The target is an anti-sigma factor antagonist from Cyanophyceae.

Target sequence: MITYRKGNSVLIQPKGHLDLEGGMTLKHKLTEVICDRHDLCIVDLTEVEFIDSAGLTALIYGLNLALENGCRLTLHNPHPSVKLVFEITQLDQVFEIVESTQLEQDFSAMPELIFTAVPLVSAA

Starting nanobody, numbered sequentially along the chain: QVQLVESGGGLVQAGDSLRLSCAASGRTSGFSAMGWFRQALGKEREFVAVINLDDGSTYYTDSVKGRFTISRDNAKNTVYLQMNSLKPEDTAVYYCARFPNPSVIGNPFLDYLAYWGQGTQVTVSS

The two are predicted to dock like this:
């Protein structure tokens, strides 16, 4: 799992499976990052191949912690199979999910700016 | 850490009124919806009413429209449910909930997306 920092923003890149073990690892990293008073936390799902209910629950705990601390949490670039899990569980209506290219490069190259994301789905 | 404390439940007769209160404490910014759910004995929990704390908009389940009113006091971080013309069918444990926005009400992960109070009993005798 790789972490990049830029000003008050953080990019986290989990890899492989967001299951019981991978979800717990992500939960701990999100807790560290969000408690360090970042304005934006980006979870790049490009390298995530699988997610189950344990991984989803970990993301939900991260979301609630972000909301409590005034941190914006965004999920980027889920594979079609992972995106389908968000759709089936209707969590695509809860999380801010963004499609982006060269996220790591853009994040590292940008001055101290907050990313502006266009949500894929947000239903009231 | 968001904590919710319900109060105001009790035993009343059909046709009576009752007012529930829910005081929120902790880090509640970012959780813009607050509302009420109820669970009758042997039944699943159901949505009753919600208020969007940012814009004041309200939504009700059909069975309580015109009888129940949800309101807020943002200075006290408190939400109220005024229940008029109570019916025996309104008998339930009433739970206060606080959650990110009203759209999560129907979500299957609602229990994880929301913070919940311990509940207050409302009993309406015929």
């Amino acid at each position: 799992m790789i972490t990049y920092r830029k000003g008050n923003s953080v990019l986290i890149q989990p890899k492989g499976h967001l299951d019981l073990e991978g979800g717990m690892t992500l939960k701990h990293k999100l807790t560290e990052v969000i408690c360090d008073r970042h304005d934006l936390c980006i979870v790049d799902l490009t390298e995530v191949e699988f997610i189950d209910s344990a991984g989803l629950t970990a993301l939900i705990y991260g979301l609630n912690l972000a909301l409590e601390n005034g941190c914006r949490l965004t999920l980027h670039n889920p594979h079609p199979s992972v995106k389908l899990v968000f759709e089936i569980t209707q969590l695509d209506q809860v999380f801010e999910i963004v499609e982006s290219t060269q996220l790591e490069q853009d994040f590292s190259a940008m001055p101290e700016l907050i990313f502006t994301a266009v949500p894929l789905v947000s239903a009231a | 850490q968001v904590q919710l404390v319900e109060s105001g439940g009790g035993l009343v007769q059909a046709g009576d009124s009752l007012r529930l209160s829910c005081a929120a404490s902790g880090r509640t910014s970012g959780f813009s919806a607050m509302g009420w759910f109820r669970q009758a004995l042997g039944k699943e929990r159901e949505f009753v009413a919600v208020i969007n704390l940012d814009d004041g908009s309200t939504y009700y389940t059909d069975s309580v429209k015109g009888r129940f009113t949800i309101s807020r006091d943002n200075a006290k971080n408190t939400v109220y449910l005024q229940m008029n013309s109570l019916k025996p069918e309104d008998t339930a444990v009433y739970y206060c909930a606080r959650f990110p926005n009203p759209s999560v009400i129907g979500n299957p992960f609602l229990d994880y997306l929301a913070y919940w109070g311990q509940g207050t009993q409302v009993t309406v005798s015929s």

Nothing here is measured: all structures and outcomes are computed predictions.

The first candidate is R27->H in CDR1, where the arginine rests against target E68 and hydrogen-bonds to target N69. The variant is predicted to be a poorer binder than the starting design, which remains the current lead. It has no reliable placement on the target, so its contacts cannot be read. Histidine may be too short to reach N69, though that alone need not explain the decline.

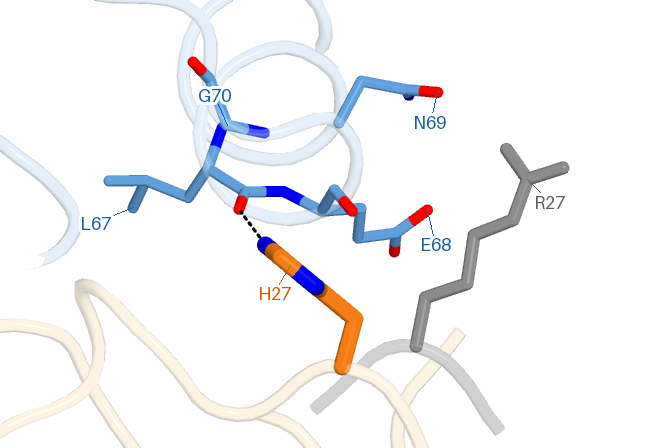
R27->H, with the old side chain in gray, the new one in orange and target L67, E68, N69 and G70 in blue. Here and below, any dashes link polar atoms that lie close in one sampled model; the text follows the consensus of the predictions, so the two can differ.

G30->N replaces a CDR1 glycine that only grazes target L67. In the prediction, this candidate underperforms the current lead by a wide margin. No dependable bound arrangement emerges, which leaves the cause unexplained, and the change is dropped.

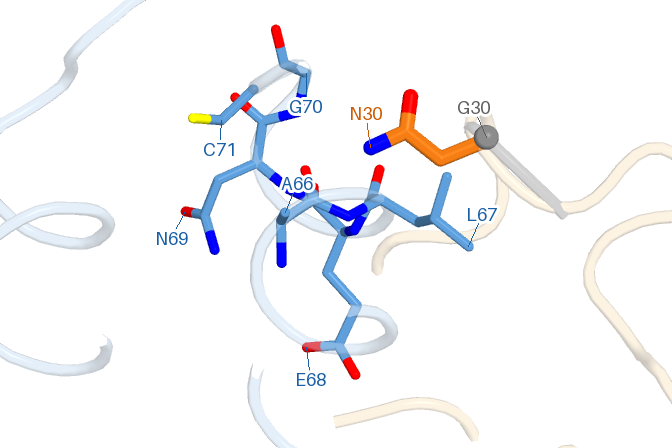
G30->N, superimposed on the lead's pose beside target residues A66 through C71.

The next change is R27->L, at the arginine that contacts target E68 and N69. The modelled hold on the target is much looser. The variant cannot be placed with confidence. Leucine has neither charge nor a hydrogen-bonding side chain and may suit this polar patch poorly, but there are no contacts to confirm it. R27 stays.

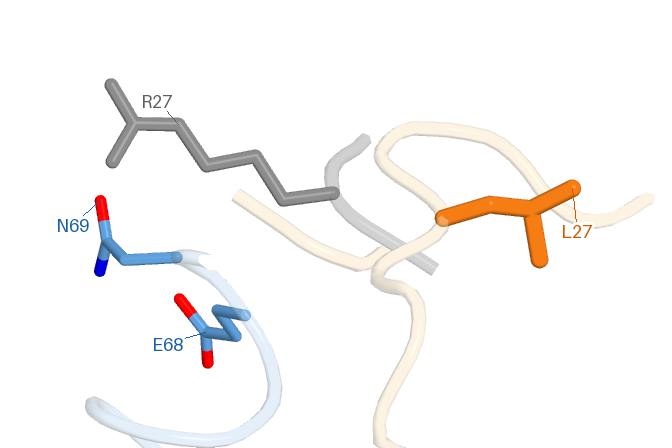
R27->L, overlaid on the lead's pose with target E68 and N69.

In CDR3, G106->Y puts a large aromatic ring on a glycine that brushes target Q90. The variant is expected to gain affinity and becomes the current lead. Y106 finds no lasting partner on the target, and binder P108 loses its packing against target T89, so the contacts do not explain the gain. One possibility is that replacing a flexible glycine restricts the loop to more useful shapes.

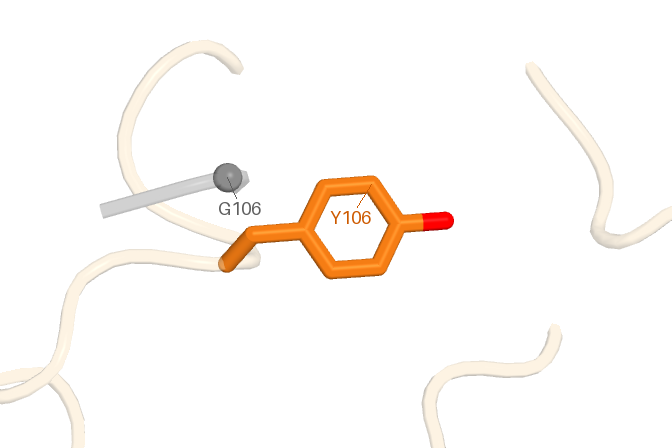
G106->Y, with no target residue near enough to be drawn.

P100->H changes a CDR3 proline that lies against target L67. It boosts predicted affinity and is carried forward. H100 still meets L67, and binder Y115 now packs against target N64. Histidine offers a flat ring to the leucine and frees the backbone from proline's constraint, which may let nearby residues settle against the target helix.

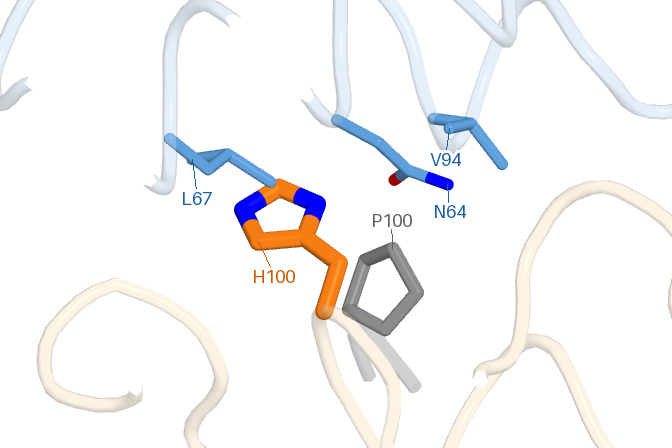
P100->H, shown with target N64, L67 and V94.

Two CDR3 changes come together, P108->R and Y112->L. P108 has only a glancing contact with target T89, while Y112 sits on target T57 and I60 and hydrogen-bonds through its backbone to target N64. The computed outcome for binding is an improvement, and both changes join the current lead. R108 hydrogen-bonds to the backbone of target I88, and L112 preserves the tyrosine's contacts. Some packing is lost elsewhere: binder F109 with target S53, binder L113 with target L91, and binder Y115 with target N64. Either the new bond or a better fit of the smaller leucine could help, but this pair does not separate them.

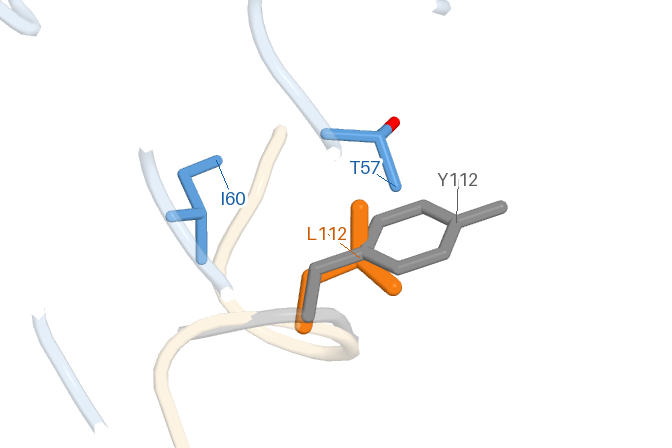
Y112->L, shown with target T57 and I60.

G30->A is paired with L113->A. The glycine skims target L67, and the CDR3 leucine nestles against target I60 and V94. This variant behaves in the prediction as a severely compromised binder and is set aside. The nanobody docks differently, with A30 against target R72 and A113 reaching V94 but no longer I60. Alanine is probably too small to span that hydrophobic patch, although the change at position 30 may also contribute.

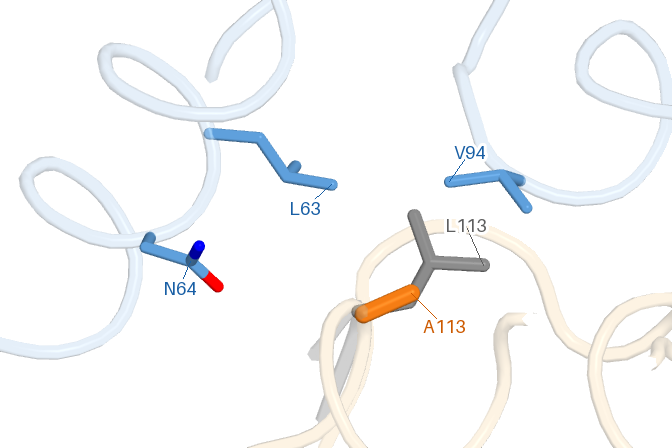
L113->A near target L63, N64 and V94, with the old binder superimposed on the new pose.

L113->S alters only the leucine that bridges target I60 and V94. The candidate is predicted to fall far short of the current lead, so L113 stays. No well-defined complex results. Serine is small and polar, and together with the alanine result this suggests that the position needs a sizeable nonpolar side chain.

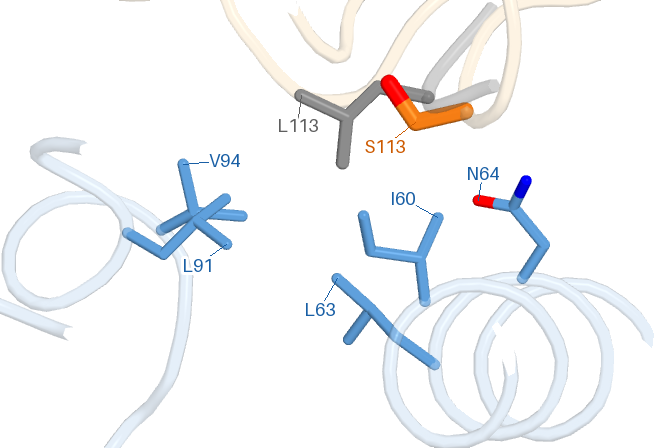
L113->S, overlaid on the lead's pose among target I60, L63, N64, L91 and V94.

The changes here are G30->N and A33->Y, both in CDR1. G30 makes marginal contact with target L67, and A33 has no consistent target partner. The modelled hold is tighter, and this candidate becomes the current lead. N30 hydrogen-bonds to the backbone of target L67 and packs against target L67 and V121, while binder Y115 regains target N64. Y33 forms no stable contact. The asparagine's contacts offer a plausible reason, yet G30->N alone fares very badly in the starting design. Its value may depend on Y33, on the altered CDR3, or on both.

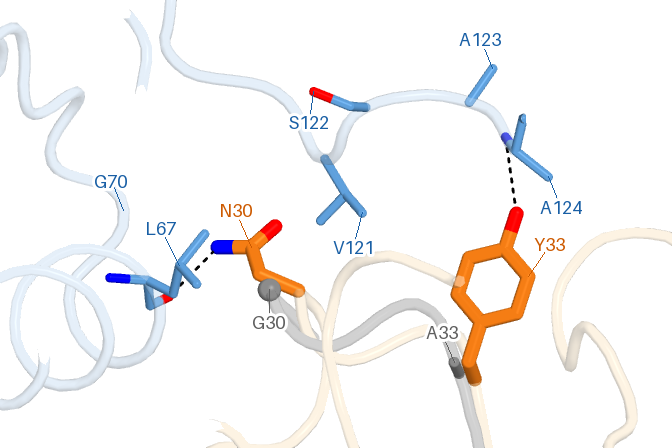
G30->N and A33->Y, shown with target L67, G70 and V121 through A124.

R108->T shortens the residue that hydrogen-bonds to the backbone of target I88. The variant is expected to keep roughly the affinity of the current lead, which retains R108. T108 has no persistent contact with the target. The arginine's bond therefore looks dispensable, perhaps because water can satisfy the same backbone group.

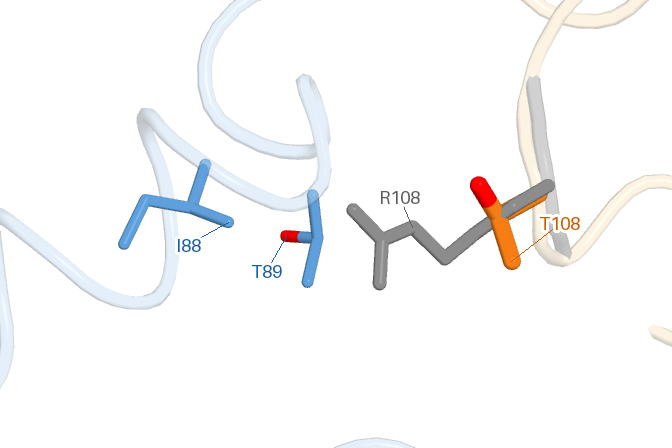
R108->T, shown with target I88 and T89.

F31->N replaces the CDR1 ring that lies across target N64, L67 and E68. The change sharply compromises predicted affinity and is not kept. N31 hardly reaches L67, and binder Y115 loses its packing on target N64. A small amide probably cannot cover the helix surface as the broad, nonpolar ring does.

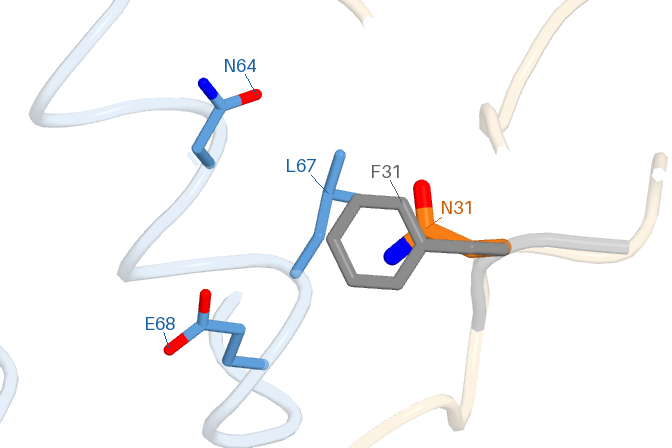
F31->N, shown with target N64, L67 and E68.

P102->M and R108->T are made together in CDR3. P102 has no regular target contact, and R108 bonds to the backbone of target I88. The computed outcome for binding is a steep decline, and neither change is adopted. The variant has no trustworthy docking position. Because R108->T alone is about neutral, suspicion falls on P102->M, by itself or in combination. The proline may help hold the loop in shape.

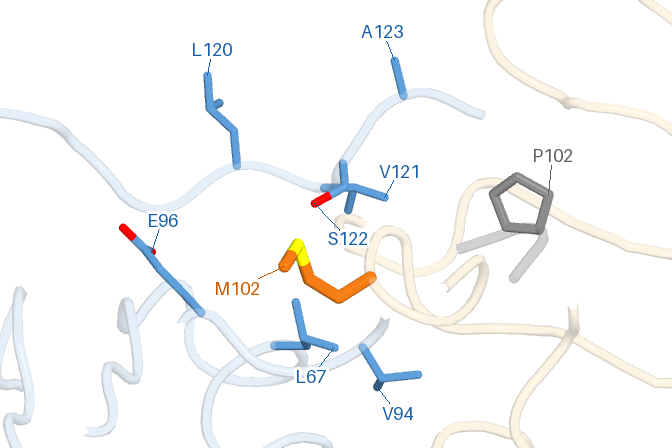
P102->M, superimposed on the lead's pose near target L67, V94, E96 and L120 through A123.

Y33->W comes with L112->I. Y33 does not steadily engage the target, while L112 in the current lead touches target T57 and bonds through its backbone to target N64. The variant is predicted to bind about as well as the lead, which stays as it is. W33 likewise finds no firm partner, and I112 keeps both contacts and adds packing on target I60. A backbone bond needs no particular side chain, which may partly explain the tolerance at position 112.

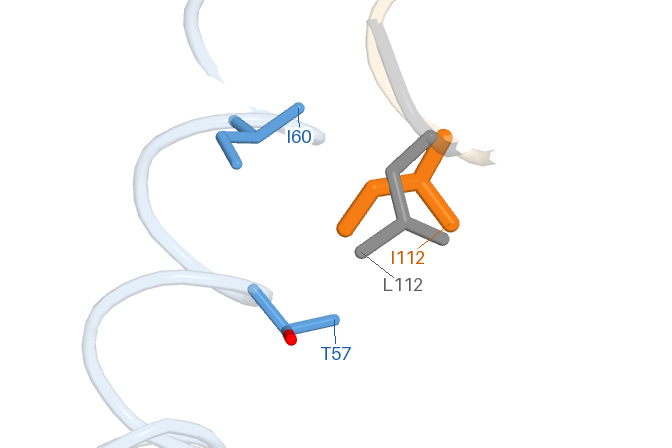
L112->I, shown with target T57 and I60.

The next candidate combines F31->M with Y33->A. F31 covers target N64, L67 and E68, whereas Y33 has no sustained contact. In the prediction it greatly underperforms the current lead and is discarded. M31 keeps only L67, and A33 has no steady partner. Hydrogen bonds disappear from binder Q1 to target E68, binder R27 to target N69, and binder N30 to target L67. New packing by binder R27, L113 and Y115, on target G70, L91 and E68 respectively, does not compensate. As with F31->N, loss of the ring is a likely cause, but removing Y33 could also unsettle CDR1.

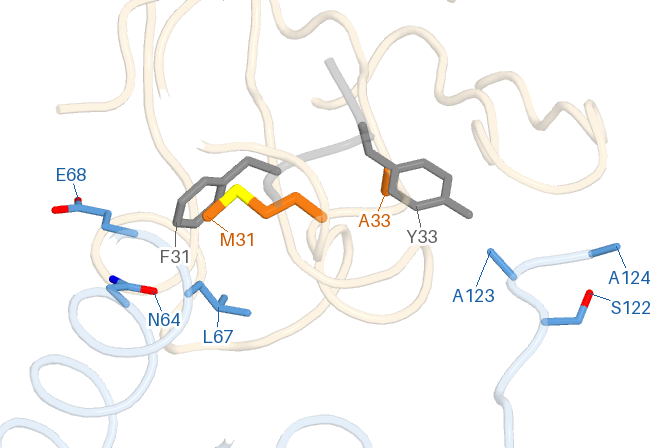
F31->M and Y33->A, shown with target N64, L67, E68 and S122 through A124.

Y115->P changes the CDR3 tyrosine that leans on target N64 and hydrogen-bonds to target E68. The modelled hold becomes far looser, so Y115 stays. P115 makes no lasting contact, and binder Q1 and R27 lose their bonds to target E68 and N69, although binder V104 picks up target V94. Proline lacks the tyrosine's reach and hydroxyl group, and it may also distort the base of the loop.

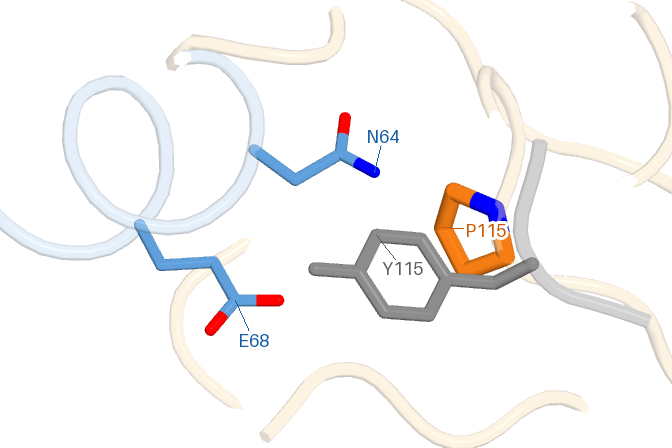
Y115->P, shown with target N64 and E68.

R27->P replaces the arginine that packs against target E68 and bonds to target N69. The variant is expected to retain about the same affinity, and the current lead is unchanged. P27 still rests on E68, but the N69 bond is gone, as is the backbone bond from binder Q1 to target E68. Neither bond appears essential here. Proline may favor a suitable loop shape that histidine and leucine do not, or this lead may simply be more tolerant than the starting design.

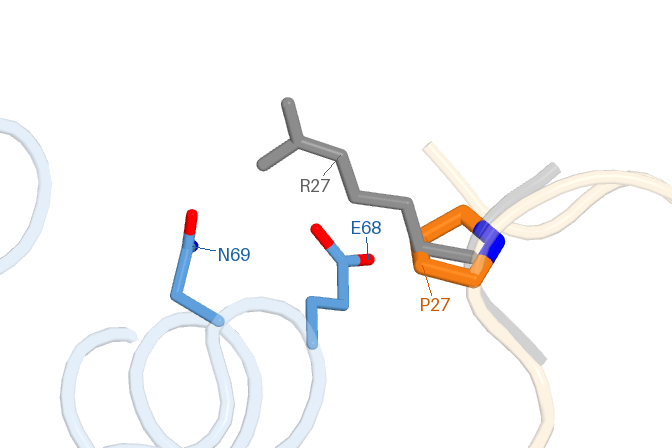
R27->P, shown with target E68 and N69.

The best design overall carries G30->N, A33->Y, P100->H, G106->Y, P108->R and Y112->L. It is predicted to bind far better than the starting nanobody, and its interface is modelled with confidence.

Final sequence: QVQLVESGGGLVQAGDSLRLSCAASGRTSNFSYMGWFRQALGKEREFVAVINLDDGSTYYTDSVKGRFTISRDNAKNTVYLQMNSLKPEDTAVYYCARFHNPSVIYNRFLDLLAYWGQGTQVTVSS

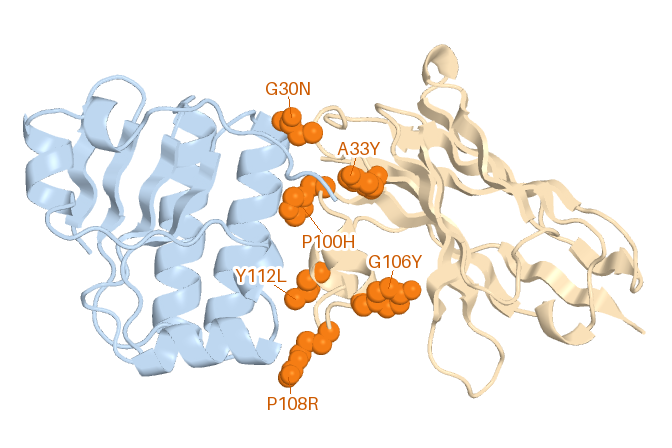
The whole final complex, with the target in pale blue, the binder in pale orange and the side chains that differ from the start as orange spheres.

The predictions favor a binder that covers the target's hydrophobic helical surface and hydrogen-bonds along its edges. The clearest preferences in the binder are an aromatic F31 over target N64, L67 and E68, a bulky nonpolar L113 on target I60 and V94, and Y115 reaching target N64 and E68. Binder F109 packs on target L56, I60, T89 and L91, and binder N107 bonds to the backbone of target T89 and Q90, though neither position is varied.

Around this core, the predictions favor binder H100 against target L63 and L67, tyrosine over glycine at binder position 106, and binder N30 bonded to the backbone of target L67 when Y33 and the altered CDR3 are present. There is latitude in the final binder for proline at 27, threonine at 108, or tryptophan at 33 together with isoleucine at 112. The changes to avoid are removing the ring at 31, putting a small side chain at 113, placing proline at 115 and probably replacing P102, along with histidine or leucine at 27, at least in the starting design.